The target is a cytosolic fatty-acid binding protein domain-containing protein from Euteleosteomorpha.

Target sequence: MERKIPDFAGTWKMKSSENFEELLKALETLSIRTFTSVRTTHWETDSKISCEQTLQKGEGPKTAWTREITNDGELILTMSADDVVCTRVYVRE

Starting nanobody, numbered sequentially along the chain: QVQLVESGGGLVQPGRSLRLSCAASGYSIELDDNAWYRQAPGKQRELVASIGLADLAQYADSVKGRFTISRDNGKNTVYLQMNSLKPEDTAVYYCNVDDGGYWGQGTQVTVSS

In silico complex, binder last:
Amino acid sequence: MERKIPDFAGTWKMKSSENFEELLKALETLSIRTFTSVRTTHWETDSKISCEQTLQKGEGPKTAWTREITNDGELILTMSADDVVCTRVYVRE
Amino acid sequence: QVQLVESGGGLVQPGRSLRLSCAASGYSIELDDNAWYRQAPGKQRELVASIGLADLAQYADSVKGRFTISRDNGKNTVYLQMNSLKPEDTAVYYCNVDDGGYWGQGTQVTVSS
């Protein structure tokens, strides 16, 4: 029950980013800026964690993110708003 | 080793402004949600503001319109701009990253009338 893998700590530098502008556009419909979301976080695998957020009140897309460290040691961050997915890849510095 | 260092607190009169900073090392803040919490004496710690997915910010009702959370990923620093301060904003303010995994030591904000 001690230290868990993967460890997302450390310094990461962005290598690539895809579809970020479309993600921003999908998020423009979020009209409430209060803490009205339900968050569900779970480990999908030993190296991948995901979180989904659903608004309790107001209008806006369902949002989610995932973080995964690949066998090659890269970190893949996905961010989504409904069907729009942004993917960013990071390398350790 | 992850370290979060808050600064910018102090004693101010009602209606004035303060800007808090949280400098992070050993963790890249853009990978997760970041948050400011506060705790007043005798009260439970409460979430004040969070910033996360695509730098989308969310706020507690009690500070909405007065406080602004932001971050500079290049400097690995999270900010809280606090305007129109009220005595009820008096608290120790804590920076948080990794969804409760890492906390700073806190910075005192006192609004005296």

All structures and outcomes below are computed predictions, and none has been measured.

The first step is Ser28Thr in CDR1, where the serine hydrogen-bonds to the backbone of the target's Gly10 and Trp12. Predicted binding improves over the starting design, so this becomes the reference. Threonine keeps those bonds, adds another to Gly10 and rests against Trp12, probably because it offers a methyl group alongside the hydroxyl.

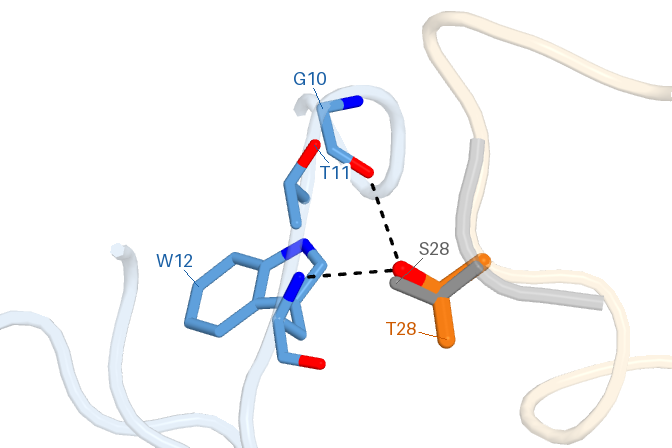
Ser28Thr beside target Gly10, Thr11 and Trp12, with the old side chain gray, the new one orange and target residues blue. Here and below, any dashes link polar atoms that lie close in one sampled model; a bond that most other predictions lack is treated as absent in the text.

Next is Tyr27Glu, replacing a CDR1 ring that lies against the target's Phe8 and Ala9. Binding is predicted to be worse than the reference's. Glutamate only grazes target Ala9 and Gly10, suggesting that a charged chain is a poor cover for this nonpolar patch.

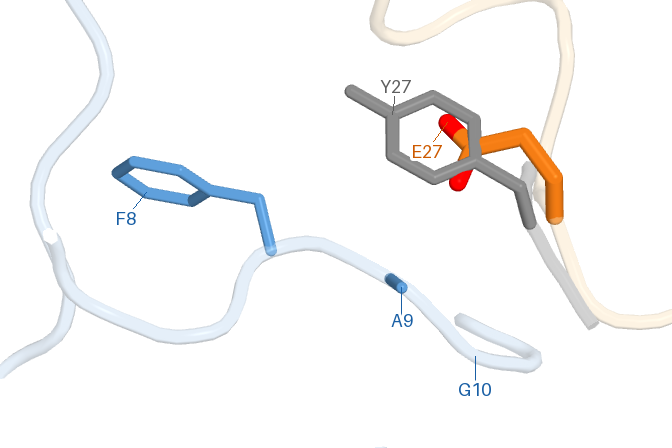
Tyr27Glu with target Phe8, Ala9 and Gly10.

Thr28Leu removes the hydroxyl beside the target's Gly10 and Trp12. The computed affinity stays about where it was, and the reference keeps threonine. Leucine gives up the hydrogen bonds but reaches target Tyr90, which may compensate.

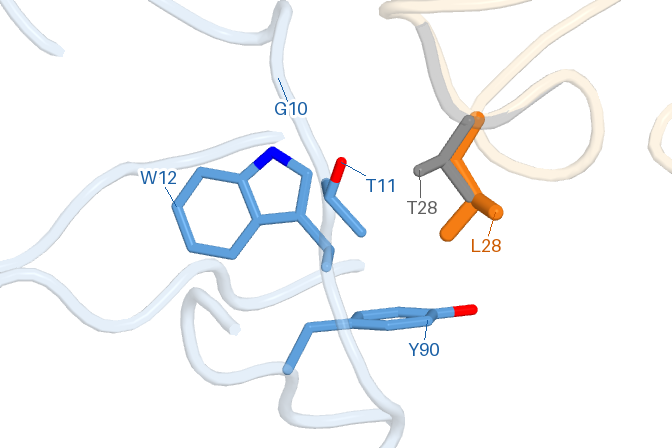
Thr28Leu with target Gly10, Trp12 and Tyr90.

Ala54Ile + Tyr59Phe changes two CDR2 residues: the alanine touches target Phe20, and the tyrosine pairs its backbone with target Phe35. We'd expect this variant to bind more weakly than the reference. Isoleucine adds contacts with the target's Leu23, Leu27 and Met79, while phenylalanine meets target Ile32 without the backbone bond. That lost bond may outweigh the extra packing, though neither swap is isolated.

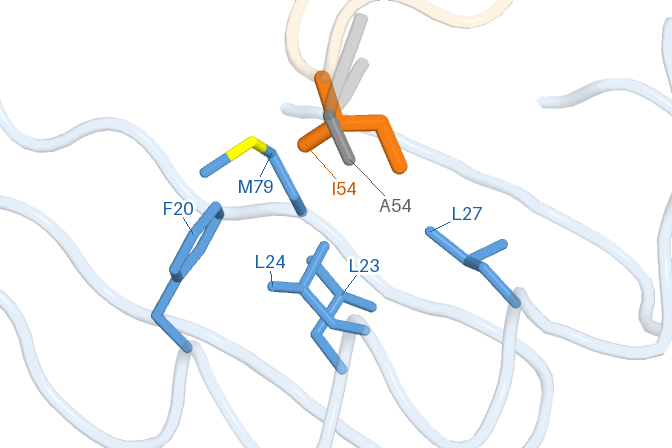
Ala54Ile with target Phe20, Leu23, Leu27 and Met79.

Then comes Tyr27Gln + Leu53Ile + Asp99His. Tyr27 covers target Phe8 and Ala9, Leu53 in CDR2 touches target Thr63 and Met79, and Asp99 in CDR3 forms a salt bridge with target Arg39. Predicted binding deteriorates. Histidine finds new partners, including target Trp65 and Arg67, but the salt bridge goes, glutamine makes only glancing contact and isoleucine loses Thr63. Any of these losses could matter.

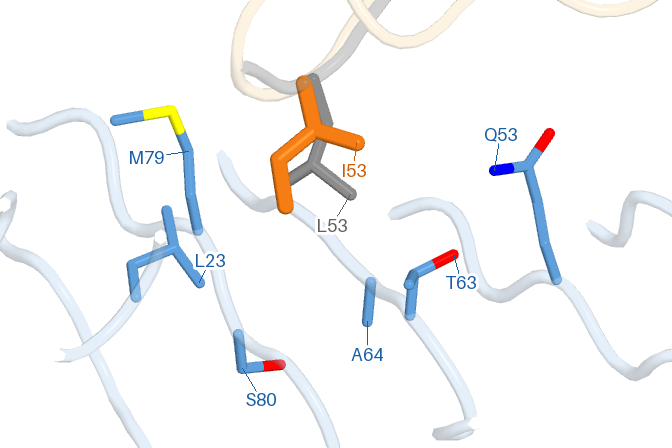
Leu53Ile with target Thr63 and Met79.

Gly26Ala + Leu53Pro + Asp55Gly + Gln58Glu spans CDR1 and CDR2. Gly26 pairs with the backbone of target Gly10, Leu53 touches target Thr63 and Met79, Asp55 has no steady partner, and Gln58 meets target Phe35 and Ser37. Modelled binding is better, making this the reference. Alanine keeps the backbone bond, glycine stays unengaged, and glutamate gains a bond to Ser37's backbone. Proline nestles against the target's Trp65, Leu77 and Met79, a plausible fit for a compact nonpolar ring, but the swaps share the credit.

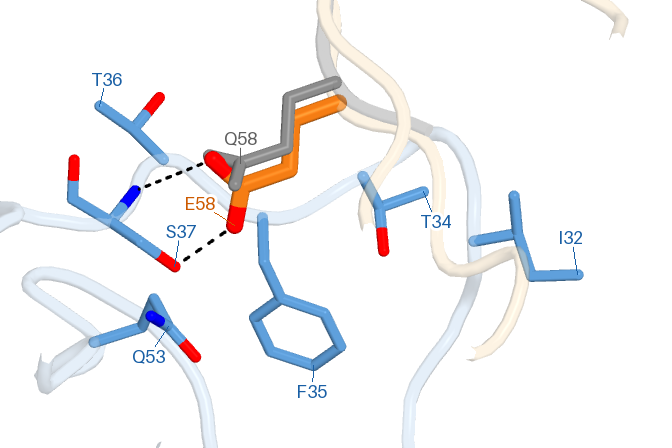
Gln58Glu with target Phe35, Thr36 and Ser37.

The next step is Thr28Lys + Leu31Ile + Asp33Tyr + Asp98Gly. Thr28 bonds to target Gly10 and Trp12, and Leu31 in CDR1 sits against target Trp12, Leu75 and Tyr90. Asp33 (CDR1) and Asp98 (CDR3) form salt bridges with target Arg39 and Arg67, respectively. The predicted affinity falls. Lysine loses the Gly10 bonds, isoleucine trades Trp12 for Arg67, tyrosine hydrogen-bonds to Arg39, and glycine has no lasting contact. Dropping both salt bridges together may be the cost.

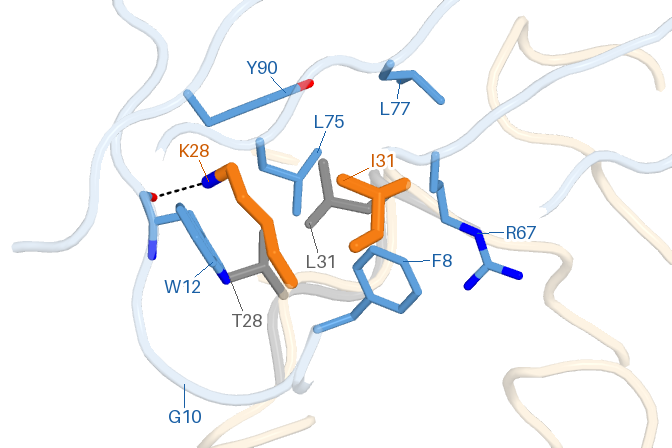
Leu31Ile and Thr28Lys with target Gly10, Trp12, Arg67, Leu75 and Tyr90.

In Asp33Pro + Gly52Asn + Ala54Pro, the outgoing aspartate engages target Arg39 and Trp65. In CDR2, Gly52 has no steady partner and Ala54 skims the target's nonpolar patch around Leu23 and Met79. We'd expect stronger binding, and all three swaps enter the reference. Pro33 stays against Arg39 and Trp65 without the salt bridge. Asn52 hydrogen-bonds to target Gln53 and Thr63, and Pro54 fits against target Leu23, Thr63, Trp65 and Met79. Filling unused space and stiffening the loops could both help.

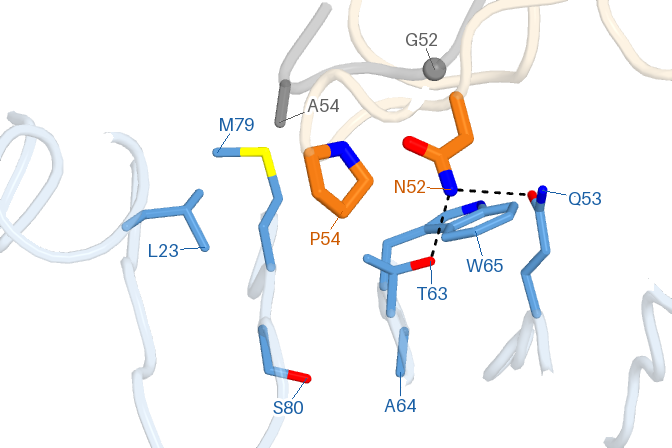
Ala54Pro and Gly52Asn with target Leu23, Gln53, Thr63, Trp65 and Met79.

Pro53Glu + Pro54Ile replaces both CDR2 prolines, which share the target's Trp65 and Met79. Predicted binding deteriorates sharply. Glutamate retains only Trp65, isoleucine leaves Trp65 and Thr63 for target Leu27, and the binder's Asn52 loses its Thr63 bond. A charge in nonpolar surroundings and an altered loop shape are both plausible causes.

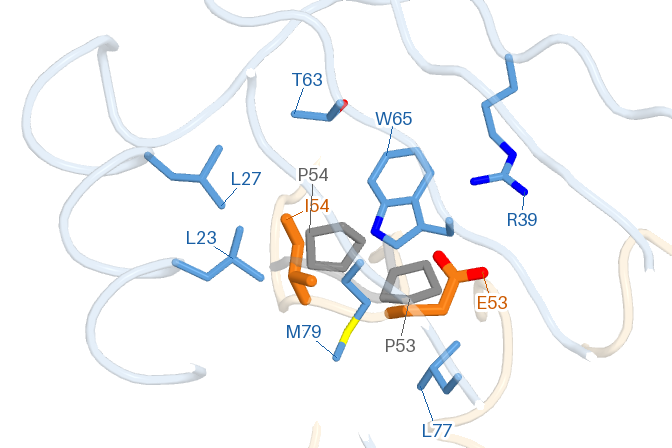
Pro54Ile and Pro53Glu with target Leu23, Leu27, Thr63, Trp65 and Met79.

Leu31Ile + Asp32Val alters neighbors in CDR1. The leucine contacts target Leu75, Leu77 and Tyr90, and the aspartate forms a salt bridge with target Arg67. Binding is predicted to beat the reference's, so both swaps carry forward. Isoleucine keeps leucine's partners, and both new side chains lean on Arg67. Arginine's long stem can accept nonpolar contact, which may make up for the salt bridge. Since Leu31Ile also appeared in a losing combination, its own contribution is uncertain.

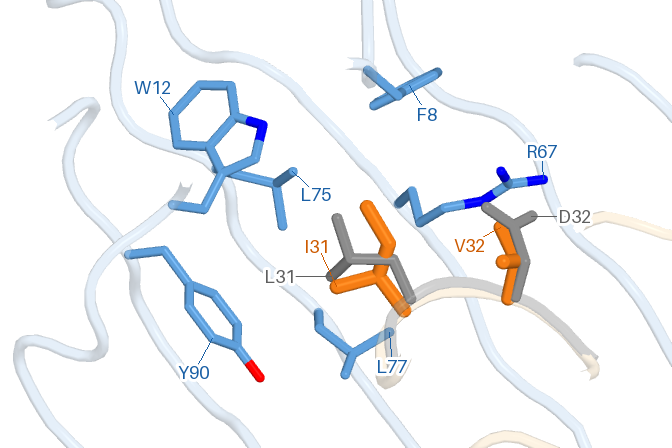
Leu31Ile and Asp32Val with target Arg67, Leu75, Leu77 and Tyr90.

Tyr27Phe + Pro53Ala + Asp99Met changes the binder residues facing target Phe8 and Ala9, Trp65 and Met79, and Arg39, respectively. The computed affinity falls steeply. Phenylalanine preserves tyrosine's contacts, so suspicion falls on alanine losing Met79 and on methionine abandoning the Arg39 salt bridge for Trp65.

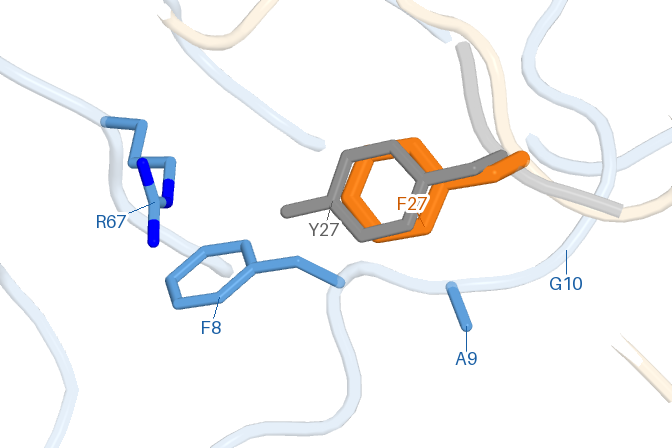
Tyr27Phe with target Phe8, Ala9 and Gly10.

Pro54Gly removes the ring lying against the target's Leu23, Thr63, Trp65 and Met79. We'd expect weaker binding than the reference's. Glycine only brushes the patch, and the binder's Asn52 loses its bond to target Gln53. Proline probably supplies both shape and rigidity, since the bulkier isoleucine also appeared only in losing variants.

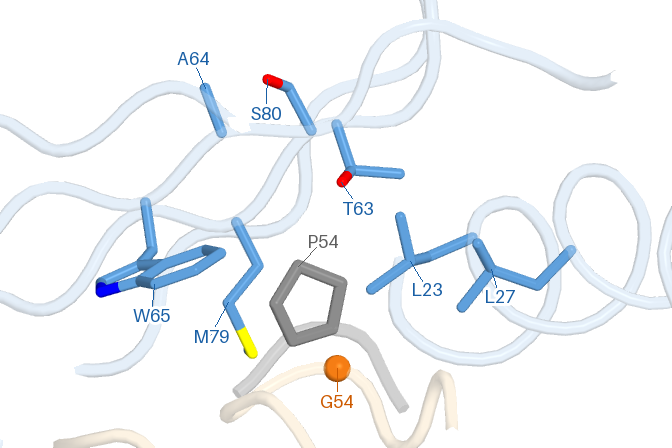
Pro54Gly with target Leu23, Thr63, Trp65 and Met79.

Next is Ile31Val + Ser50Tyr + Asn52Phe + Glu58Tyr. Ile31 sits among target Arg67, Leu75, Leu77 and Tyr90, and Ser50 in CDR2 grazes target Phe35 and Arg39. Asn52 bonds to target Gln53 and Thr63, while Glu58 has a salt bridge to target Arg33 and bonds to target Thr36 and Ser37. Predicted binding deteriorates badly. Tyr50 gains a bond to Arg39, but the rings at 52 and 58 lose those positions' polar links, and valine misses Arg67 and Leu77. Aromatic bulk seems a poor substitute for that network.

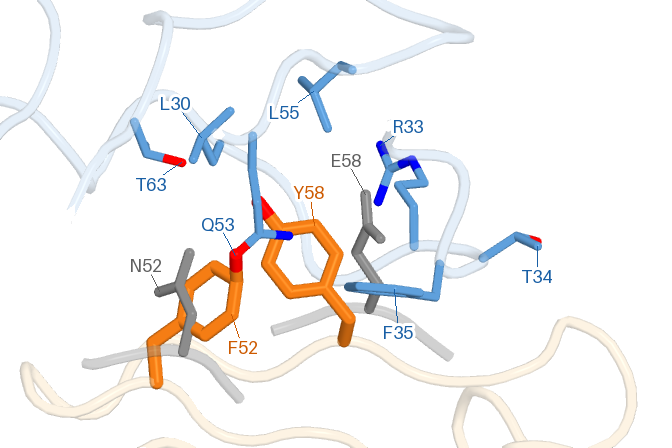
Glu58Tyr and Asn52Phe with target Arg33, Phe35, Gln53 and Thr63.

Tyr27Glu + Gly55Lys replaces the ring over target Phe8 and Ala9, along with a CDR2 glycine that just brushes target Leu27. Modelled binding is far worse than the reference's. Glutamate again makes little contact, and lysine reaches target Phe20. Tyr27Glu was already unfavorable alone, and a charge near Phe20 may add to the penalty.

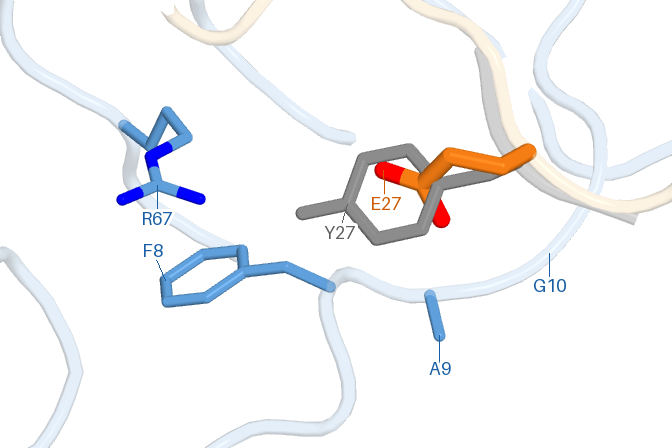
Tyr27Glu with target Phe8, Ala9 and Gly10.

Pro53Tyr swaps out the proline tucked against the target's Trp65 and Met79. The predicted affinity drops a long way. Tyrosine keeps only Met79, and CDR1 suffers too: the binder's Glu30 loses its salt bridge to target Arg88, and Ile31 loses target Arg67 and Leu77. The larger ring probably disturbs how both loops sit.

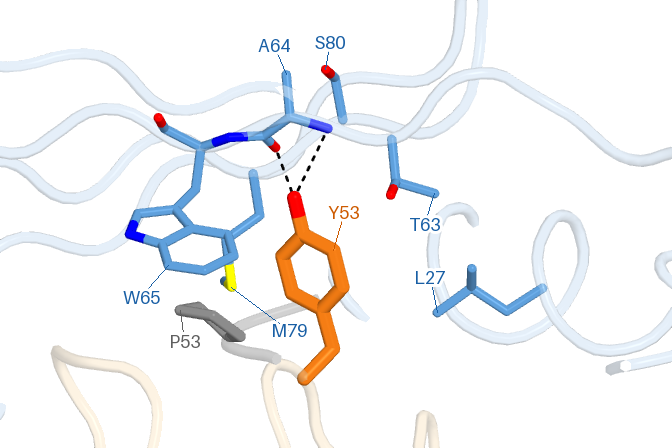
Pro53Tyr with target Trp65 and Met79.

In Ala26Asn + Ile31Gly + Leu56Phe + Tyr59Phe, Ala26 starts out paired with target Gly10, and Ile31 lies in the cluster around target Leu75. Leu56 in CDR2 touches target Arg33 and Thr63, and Tyr59 pairs its backbone with target Arg33 and Phe35. We'd expect weaker binding. Asparagine adds a bond to target Thr11 and Phe56 shifts to target Leu55 and Pro61. However, glycine largely vacates the cluster, and both Phe59 and the binder's Thr28 lose backbone bonds, which likely outweighs the gains.

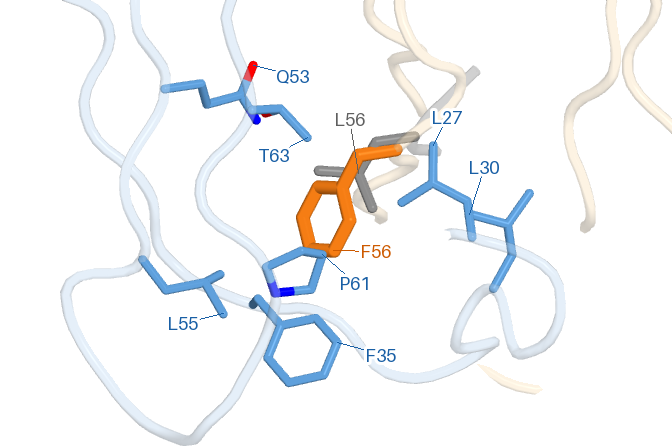
Leu56Phe with target Leu55, Pro61 and Thr63.

Asn52Asp + Pro54Gly + Leu56Asn + Tyr59Leu reworks CDR2. The first three outgoing residues all contact target Thr63, and Tyr59 pairs with the target's backbone at Arg33 and Phe35. Predicted binding deteriorates. Leu59 keeps that pairing and Asp52 still bonds to target Gln53, but none of the new residues holds Thr63. Pro54Gly was unfavorable alone and could be enough to explain the result.

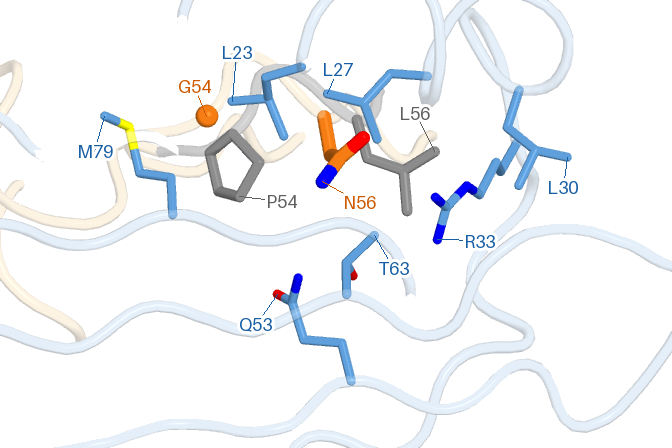
Pro54Gly and Leu56Asn with target Leu23, Leu27, Arg33, Thr63 and Met79.

The best design overall is the reference reached with Leu31Ile + Asp32Val, which is predicted to bind far better than the starting nanobody. It carries Gly26Ala + Ser28Thr + Leu31Ile + Asp32Val + Asp33Pro + Gly52Asn + Leu53Pro + Ala54Pro + Asp55Gly + Gln58Glu.

Final sequence: QVQLVESGGGLVQPGRSLRLSCAASAYTIEIVPNAWYRQAPGKQRELVASINPPGLAEYADSVKGRFTISRDNGKNTVYLQMNSLKPEDTAVYYCNVDDGGYWGQGTQVTVSS

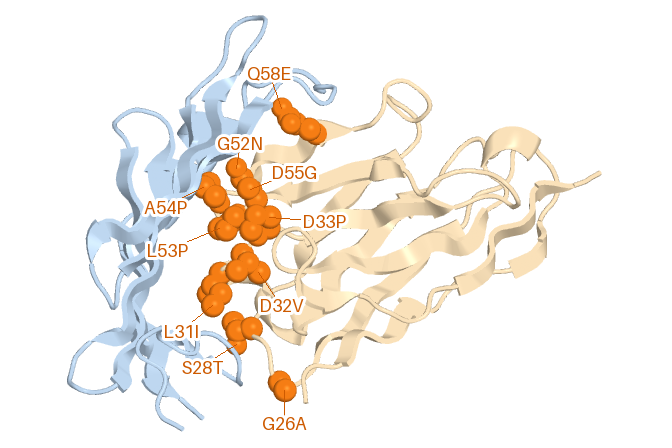
The final complex, with the target pale blue, the binder pale orange and side chains that differ from the start as orange spheres.

In CDR1, the predictions favor an aromatic ring at binder position 27 over target Phe8 and Ala9, and threonine at 28 beside target Gly10 and Trp12, though leucine does about as well. They favor branched nonpolar residues at 31 and 32 against the target's Leu75, Leu77, Tyr90 and Arg67, with proline at 33.

In CDR2, they favor prolines at 53 and 54 against target Trp65 and Met79, and polar partners around them: Asn52 for target Gln53 and Thr63, and Glu58 for target Arg33, Thr36 and Ser37. The best design also keeps the backbone pairing at 59 and the salt bridges from Glu30 to target Arg88 and from Asp99 to target Arg39.

The clearest things to avoid, each tested alone, are glutamate at 27, tyrosine at 53 and glycine at 54. Shrinking 31, putting aromatics at 52 and 58, and removing the acid at 99 also look unfavorable in the predictions, though only combined swaps support that.